# Side-chain swaps in a minibinder against a HicA family toxin

The binder covers a largely helical surface of the type II toxin-antitoxin system HicA family toxin from Faecalicatena contorta, where aromatic and aliphatic side chains lie beside a few charged ones. The binder has 66 residues and meets this surface with two helices.

Target sequence: MWYFFDILNSNKLTFDIICDIMCIKGIIMSTIEKRIKKFYRKPIPNDITFDDVETLAYYYGCIIKTGGKHGIKVAHVPSGTVIPIPRHGKNVEEAYIKQLKDLFDSIKEEQP

Starting binder: SLSAGSKAAIILRIEIDIRLLEAIIKDMRKDEEEEEEEEEEEELAEIIRYIEQLIQILRNMIRELA

All structures and binding outcomes here are computed, and none is measured. Each round makes one or more swaps in the template, the best design so far, and is compared with it.

## Helix 1 and the target's aromatic residues

Round 1 is D17I, and the predicted affinity shows a large decline. In the template, binder Asp17 rests against the target's Trp2 and Phe4 and hydrogen-bonds to the Phe4 backbone. With Ile17, the complex cannot be placed reliably. Isoleucine's side chain cannot make that bond, and a hydrophobic branch probably sits poorly against polar backbone.

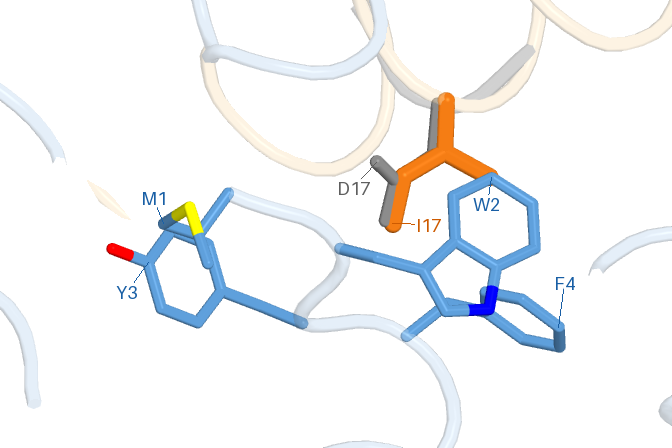
D17I, with the variant laid onto the earlier pose, shows the old side chain in gray, the new in orange and target Met1, Trp2, Tyr3 and Phe4 in blue. Only one of the repeated predictions is pictured each time, with dashes for its possible hydrogen bonds; a bond that most other predictions lack is treated as absent in the text.

In round 2, the R19F change badly hurts predicted binding. Binder Arg19 lies against target Tyr58, while the Phe19 variant has no dependable pose. A ring might seem a natural partner for tyrosine, but this position may need some polarity.

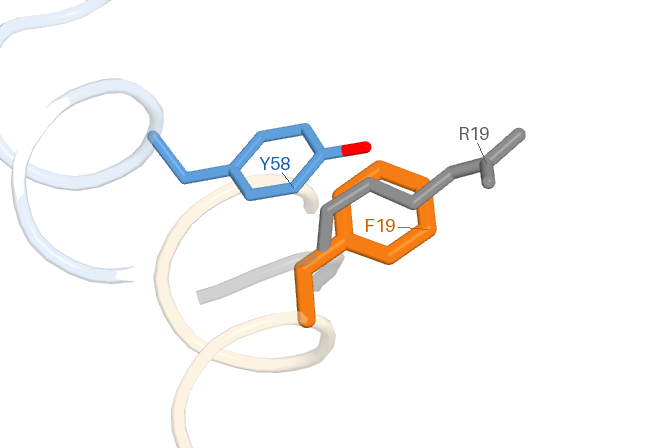
R19F is shown beside target Tyr58.

## The margins of the interface

Round 3 pairs G5A with E46L, and predicted affinity turns out higher. Neither position, in helix 1 and helix 2 respectively, touches the target consistently before or after, so contacts do not explain the gain. Alanine favors a helix more than glycine does, but the swaps are not tested apart. Both enter the template.

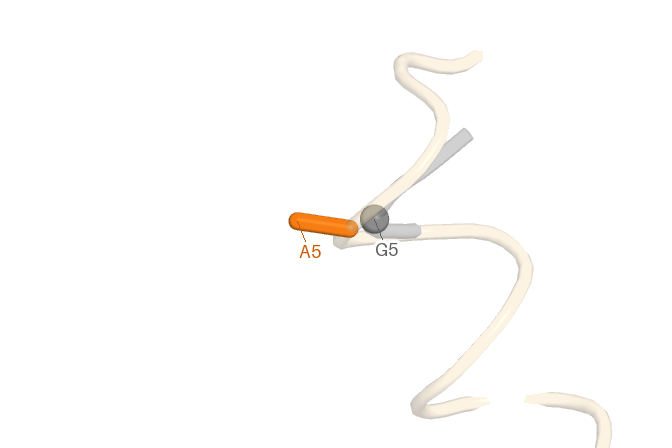
G5A is shown with no target residue near enough to draw.

## The hydrophobic middle and its rim

Round 4 combines D17Y and I24Y, for a steep decline in predicted affinity. The binder gives up Asp17, with its backbone hydrogen bond, and Ile24, which lies on target Ile32. No trustworthy pose emerges. Either tyrosine could be too bulky for its site.

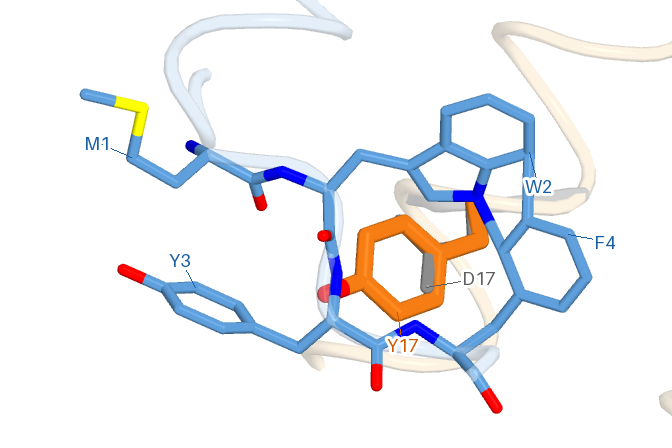
D17Y is shown near target Trp2, Tyr3 and Phe4, with the variant laid onto the earlier pose.

In round 5, L21N with L54F hurts predicted binding. Binder Leu21 touches target Trp2, whereas Asn21 only grazes target Ile28. Phe54 keeps the leucine's contacts with target Phe4 and Ile21. Binder Asp17 and Leu20 also lose Trp2, although Ile14 and Asp17 gain Tyr3. Poorer burial of the tryptophan is a plausible cause.

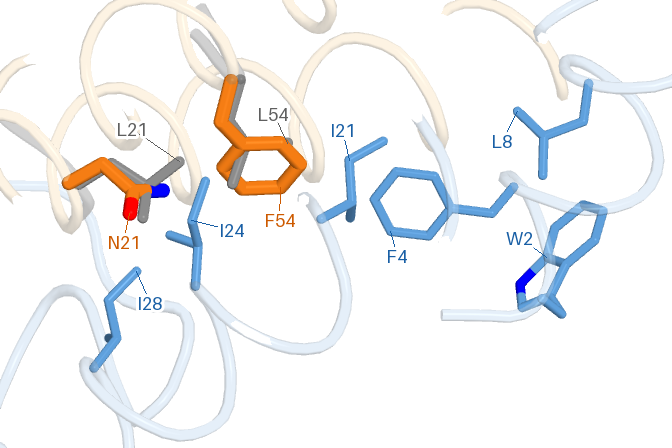
L54F and L21N are shown among target Trp2, Phe4, Ile21, Ile24 and Ile28.

Round 6 brings L20K, I47Q and I51L, and modelled affinity comes out far lower. Binder Leu20 sits among the target's Trp2, Ile32, Thr55, Tyr58 and Tyr59, while binder Ile47 and Ile51 cover target Ile27 and Ile28. The variant's placement is uncertain. Burying a lysine charge in that pocket is the likeliest problem, though the other swaps may contribute.

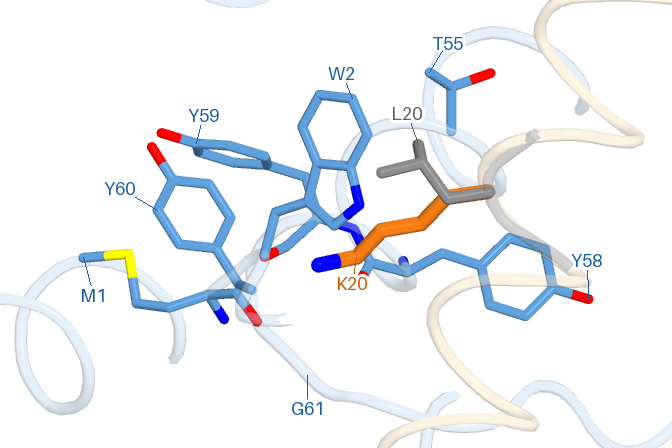
L20K is shown near target Trp2, Thr55, Tyr58 and Tyr59, with the variant laid onto the earlier pose.

Round 7, L12W, gives a large decline in predicted affinity. Binder Trp12 touches target Val77 just as Leu12 does. Elsewhere, binder Leu21 and Met61 gain hydrophobic contacts, while binder Asp27 comes close to the like-charged target Asp51. That repulsion may matter, but the contacts do not clearly account for so large a drop.

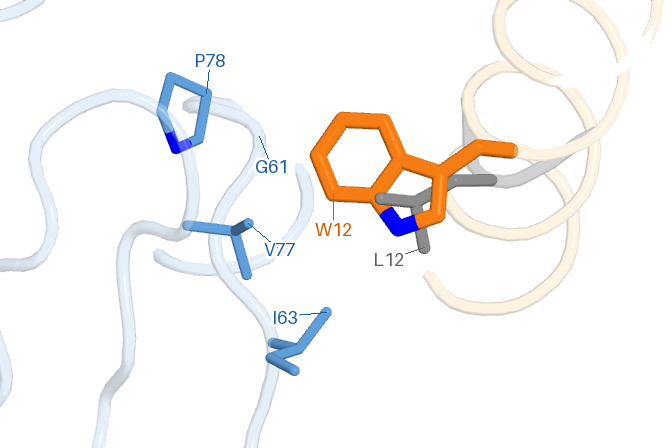
L12W is shown with target Gly61, Ile63, Val77 and Pro78.

In round 8, the A23M change helps predicted binding. Binder Ala23 reaches only target Thr55, while Met23 also lies against Asp51 and Tyr58. The longer, flexible side chain appears to cover a stretch of target helix that alanine leaves open. Met23 is carried forward.

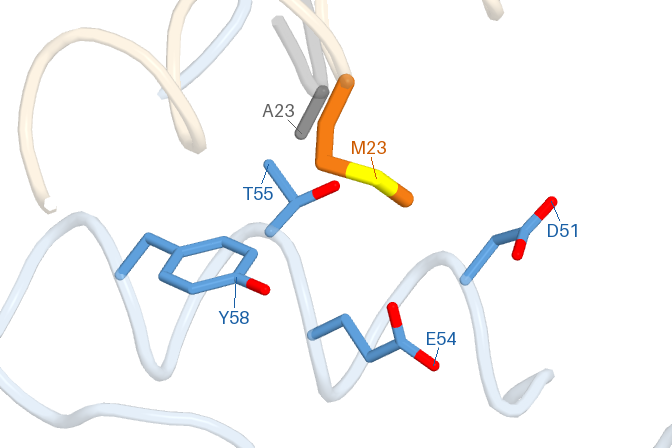
A23M is shown against target Asp51, Glu54, Thr55 and Tyr58.

Round 9 is L54I, and predicted affinity is essentially unchanged. Binder Ile54 retains the contacts with target Phe4 and Ile21 and adds Ile24, while binder Arg13 gains a hydrogen bond to the target's Met1 backbone. Either aliphatic shape seems to serve here. The template keeps leucine.

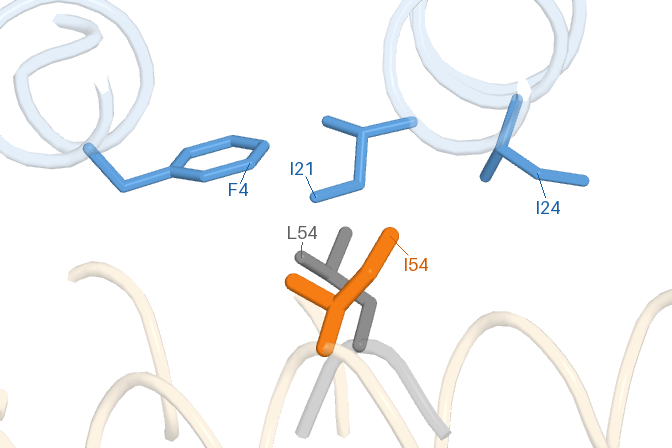
L54I is shown with target Phe4, Ile21 and Ile24.

Round 10 pairs L20G with K30E, and predicted affinity falls sharply. The complex has no reliable pose. Glycine removes the side chain that fills the pocket between target Trp2 and Tyr58, and glutamate puts a like charge where binder Lys30 forms a salt bridge with target Asp51. Either could be costly.

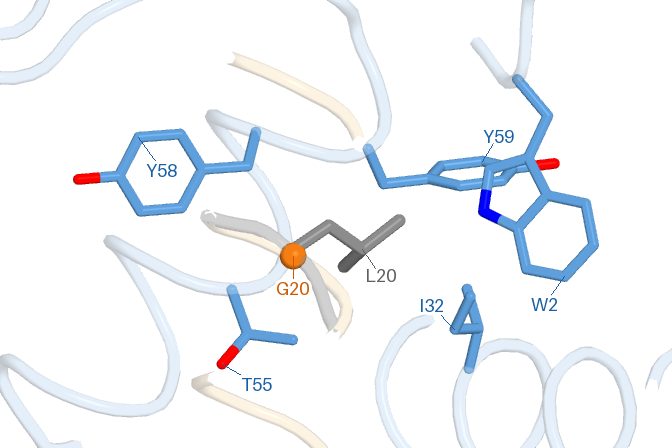
L20G is shown among target Trp2, Ile32, Thr55, Tyr58 and Tyr59, with the variant laid onto the earlier pose.

In round 11, L20N alone greatly hurts predicted binding. Binder Leu20's packing in the aromatic pocket gives way to an unsettled pose. Asparagine is close to leucine in size but polar, which suggests that the pocket needs a hydrophobic occupant, in keeping with the lysine and glycine rounds.

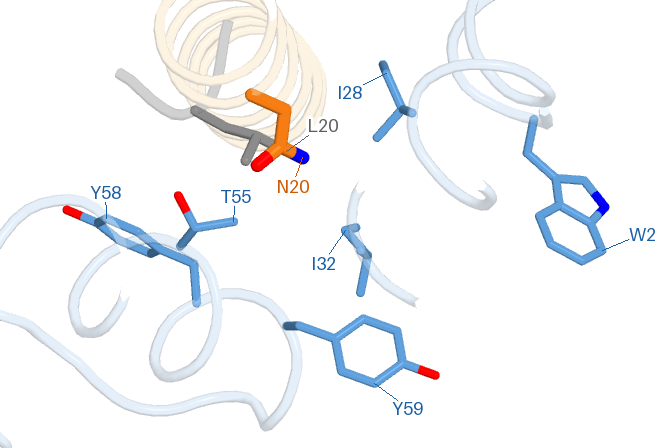
L20N is shown among target Trp2, Ile32, Thr55, Tyr58 and Tyr59.

## Polar edges and neighboring packing

Round 12 makes R19H, K30R and Y50K, after which predicted affinity is higher. Binder His19 keeps the contact with target Tyr58, using a ring that is polar, unlike phenylalanine's. Arg30 only brushes target Asp51, losing the lysine's salt bridge. Lys50 stays on target Ile24, as Tyr50 does, and adds a salt bridge to target Asp20. Binder Ile14 also gains target Tyr3. The new charge pair may help, but no swap is isolated. All three join the template.

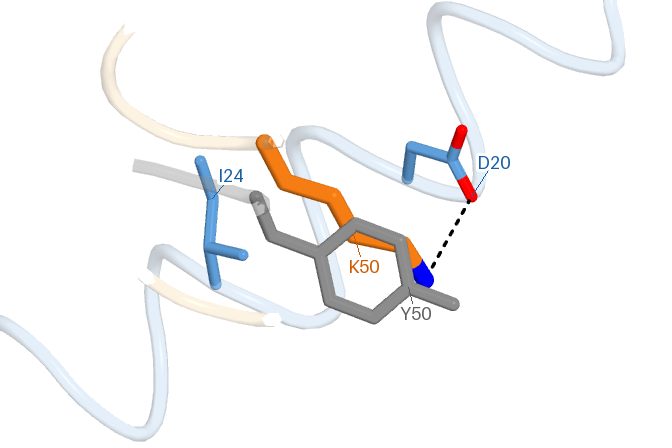
Y50K is shown beside target Asp20 and Ile24.

Round 13 combines R13Q, E40K and I47H, and predicted affinity improves. Binder Gln13 stays against target Tyr3 without the arginine's hydrogen bond to the Met1 backbone. Position 40 has no lasting target contact either way, and His47 takes over the contact with target Ile27. Elsewhere, binder Met23 gains target Glu54, and binder Asp27 packs against Arg35 and hydrogen-bonds to Thr55. The benefit may therefore be indirect. All three swaps are kept.

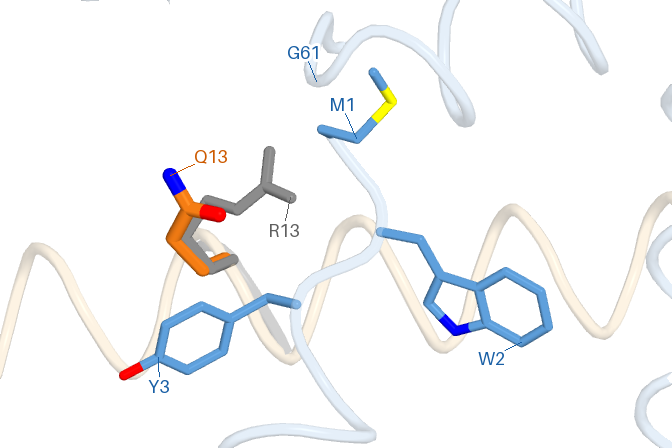
R13Q is shown near target Met1, Trp2, Tyr3 and Gly61.

In round 14, L20I, M23R and M61I together severely hurt predicted binding. Binder Ile20 holds target Trp2 and Tyr58 but loses Ile32, Thr55 and Tyr59. Arg23 leaves Tyr58, forming salt bridges with target Asp51 and Glu54 and a hydrogen bond to Thr55. Ile61 loses the methionine's contacts with target Ile7 and Asn11, and binder Leu12, Gln13 and Ile16 each shed a contact. Despite further polar bonds elsewhere, the lost packing apparently dominates.

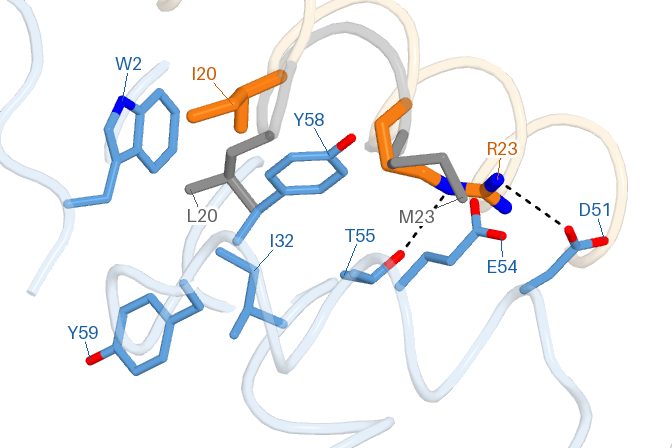
M23R and L20I are shown with target Trp2, Ile32, Asp51, Glu54, Thr55 and Tyr58.

## Around the target's Phe4 and Arg35

Round 15 makes D17G, L54V and L58P, and predicted affinity turns out lower. Binder Asp17 bonds to the backbone of target Tyr3 and Phe4, whereas Gly17 merely skims Trp2 and Phe4. Val54 trades target Phe4 and Ile21 for Ile24. Pro58 keeps Phe4 and adds Leu8, but proline may distort helix 2. The decline is milder than with isoleucine or tyrosine at 17, hinting that those bulky replacements cost more than the hydrogen bonds alone.

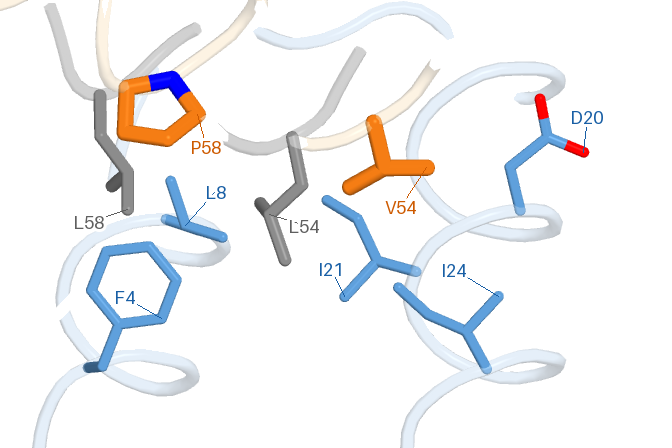
L54V and L58P are shown with target Phe4, Leu8, Ile21 and Ile24.

Round 16, with I10F, D31W and H47V, brings a decline in predicted affinity. Binder position 10 shifts from target Tyr3 to Ile7, and Val47 stays on target Ile27. Binder Asp31 forms salt bridges with target Lys34 and Arg35, while Trp31 scarcely reaches Thr31. Binder Met23, Ile24 and Asp27 also lose contacts. Removing an acid from this basic patch is a likely contributor.

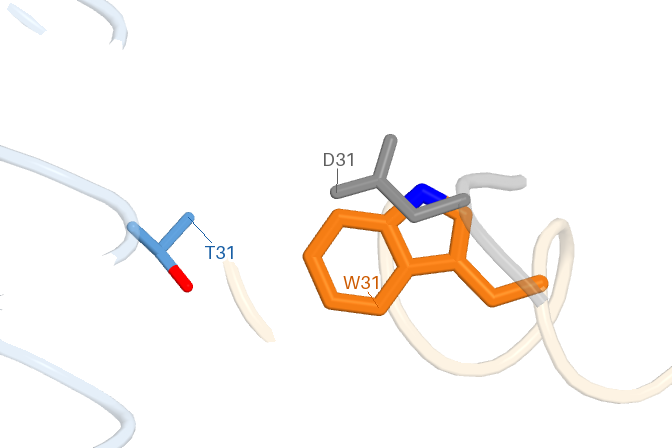
D31W is shown near target Thr31, with the old binder laid onto the new pose.

In round 17, R30N, I51L and L58V hurt predicted binding greatly. Binder Arg30, which in this template forms a salt bridge with target Asp51, becomes an asparagine with no regular contact. Binder Leu51 keeps target Ile24 but loses Ile28, and Val58 keeps Phe4 and adds Leu8. Binder Asp17, Met23 and Ile24 lose some packing too. The missing charge pair and looser fit may both count.

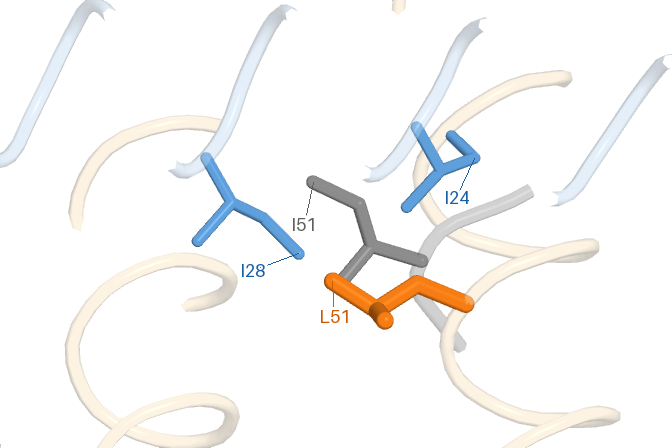
I51L is shown beside target Ile24 and Ile28.

## The complex as a whole

The best design is the template from round 13, carrying G5A, R13Q, R19H, A23M, K30R, E40K, E46L, I47H and Y50K. It is predicted to bind far better than the starting design, with a confidently modelled interface.

Final binder: SLSAASKAAIILQIEIDIHLLEMIIKDMRRDEEEEEEEEKEEELALHIRKIEQLIQILRNMIRELA

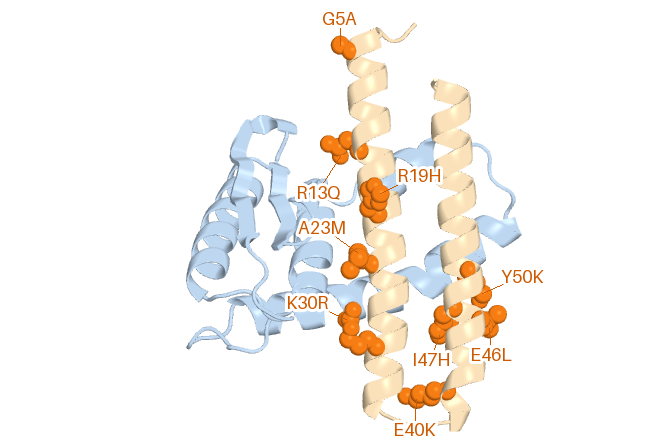
The whole final complex is shown with the target pale blue, the binder pale orange and the side chains that differ from the start as orange spheres.

The predictions favor a hydrophobic center on helix 1: leucine at binder position 20 in the pocket formed by target Trp2, Ile32, Thr55, Tyr58 and Tyr59, with methionine at 23 extending the cover. Aspartate at 17 suits the backbone of target Tyr3 and Phe4. On helix 2, the favored design sets Ile51, Leu54, Leu58 and Met61 against the target's hydrophobic patch, and isoleucine does about as well at 54.

At the edges, the predictions favor acids at binder positions 27 and 31, facing target Arg35 and Lys34, and a basic residue at 30, facing target Asp51, though this evidence comes from combined swaps and modelled contacts. Lys50 is retained, but its salt bridge is absent from the final model.

The predictions most clearly disfavor asparagine at binder position 20, isoleucine at 17, phenylalanine at 19 and tryptophan at 12. Every other replacement tried at 17 or 20 also belongs to a design predicted to bind less well, and new salt bridges do not appear to make up for lost packing in the center.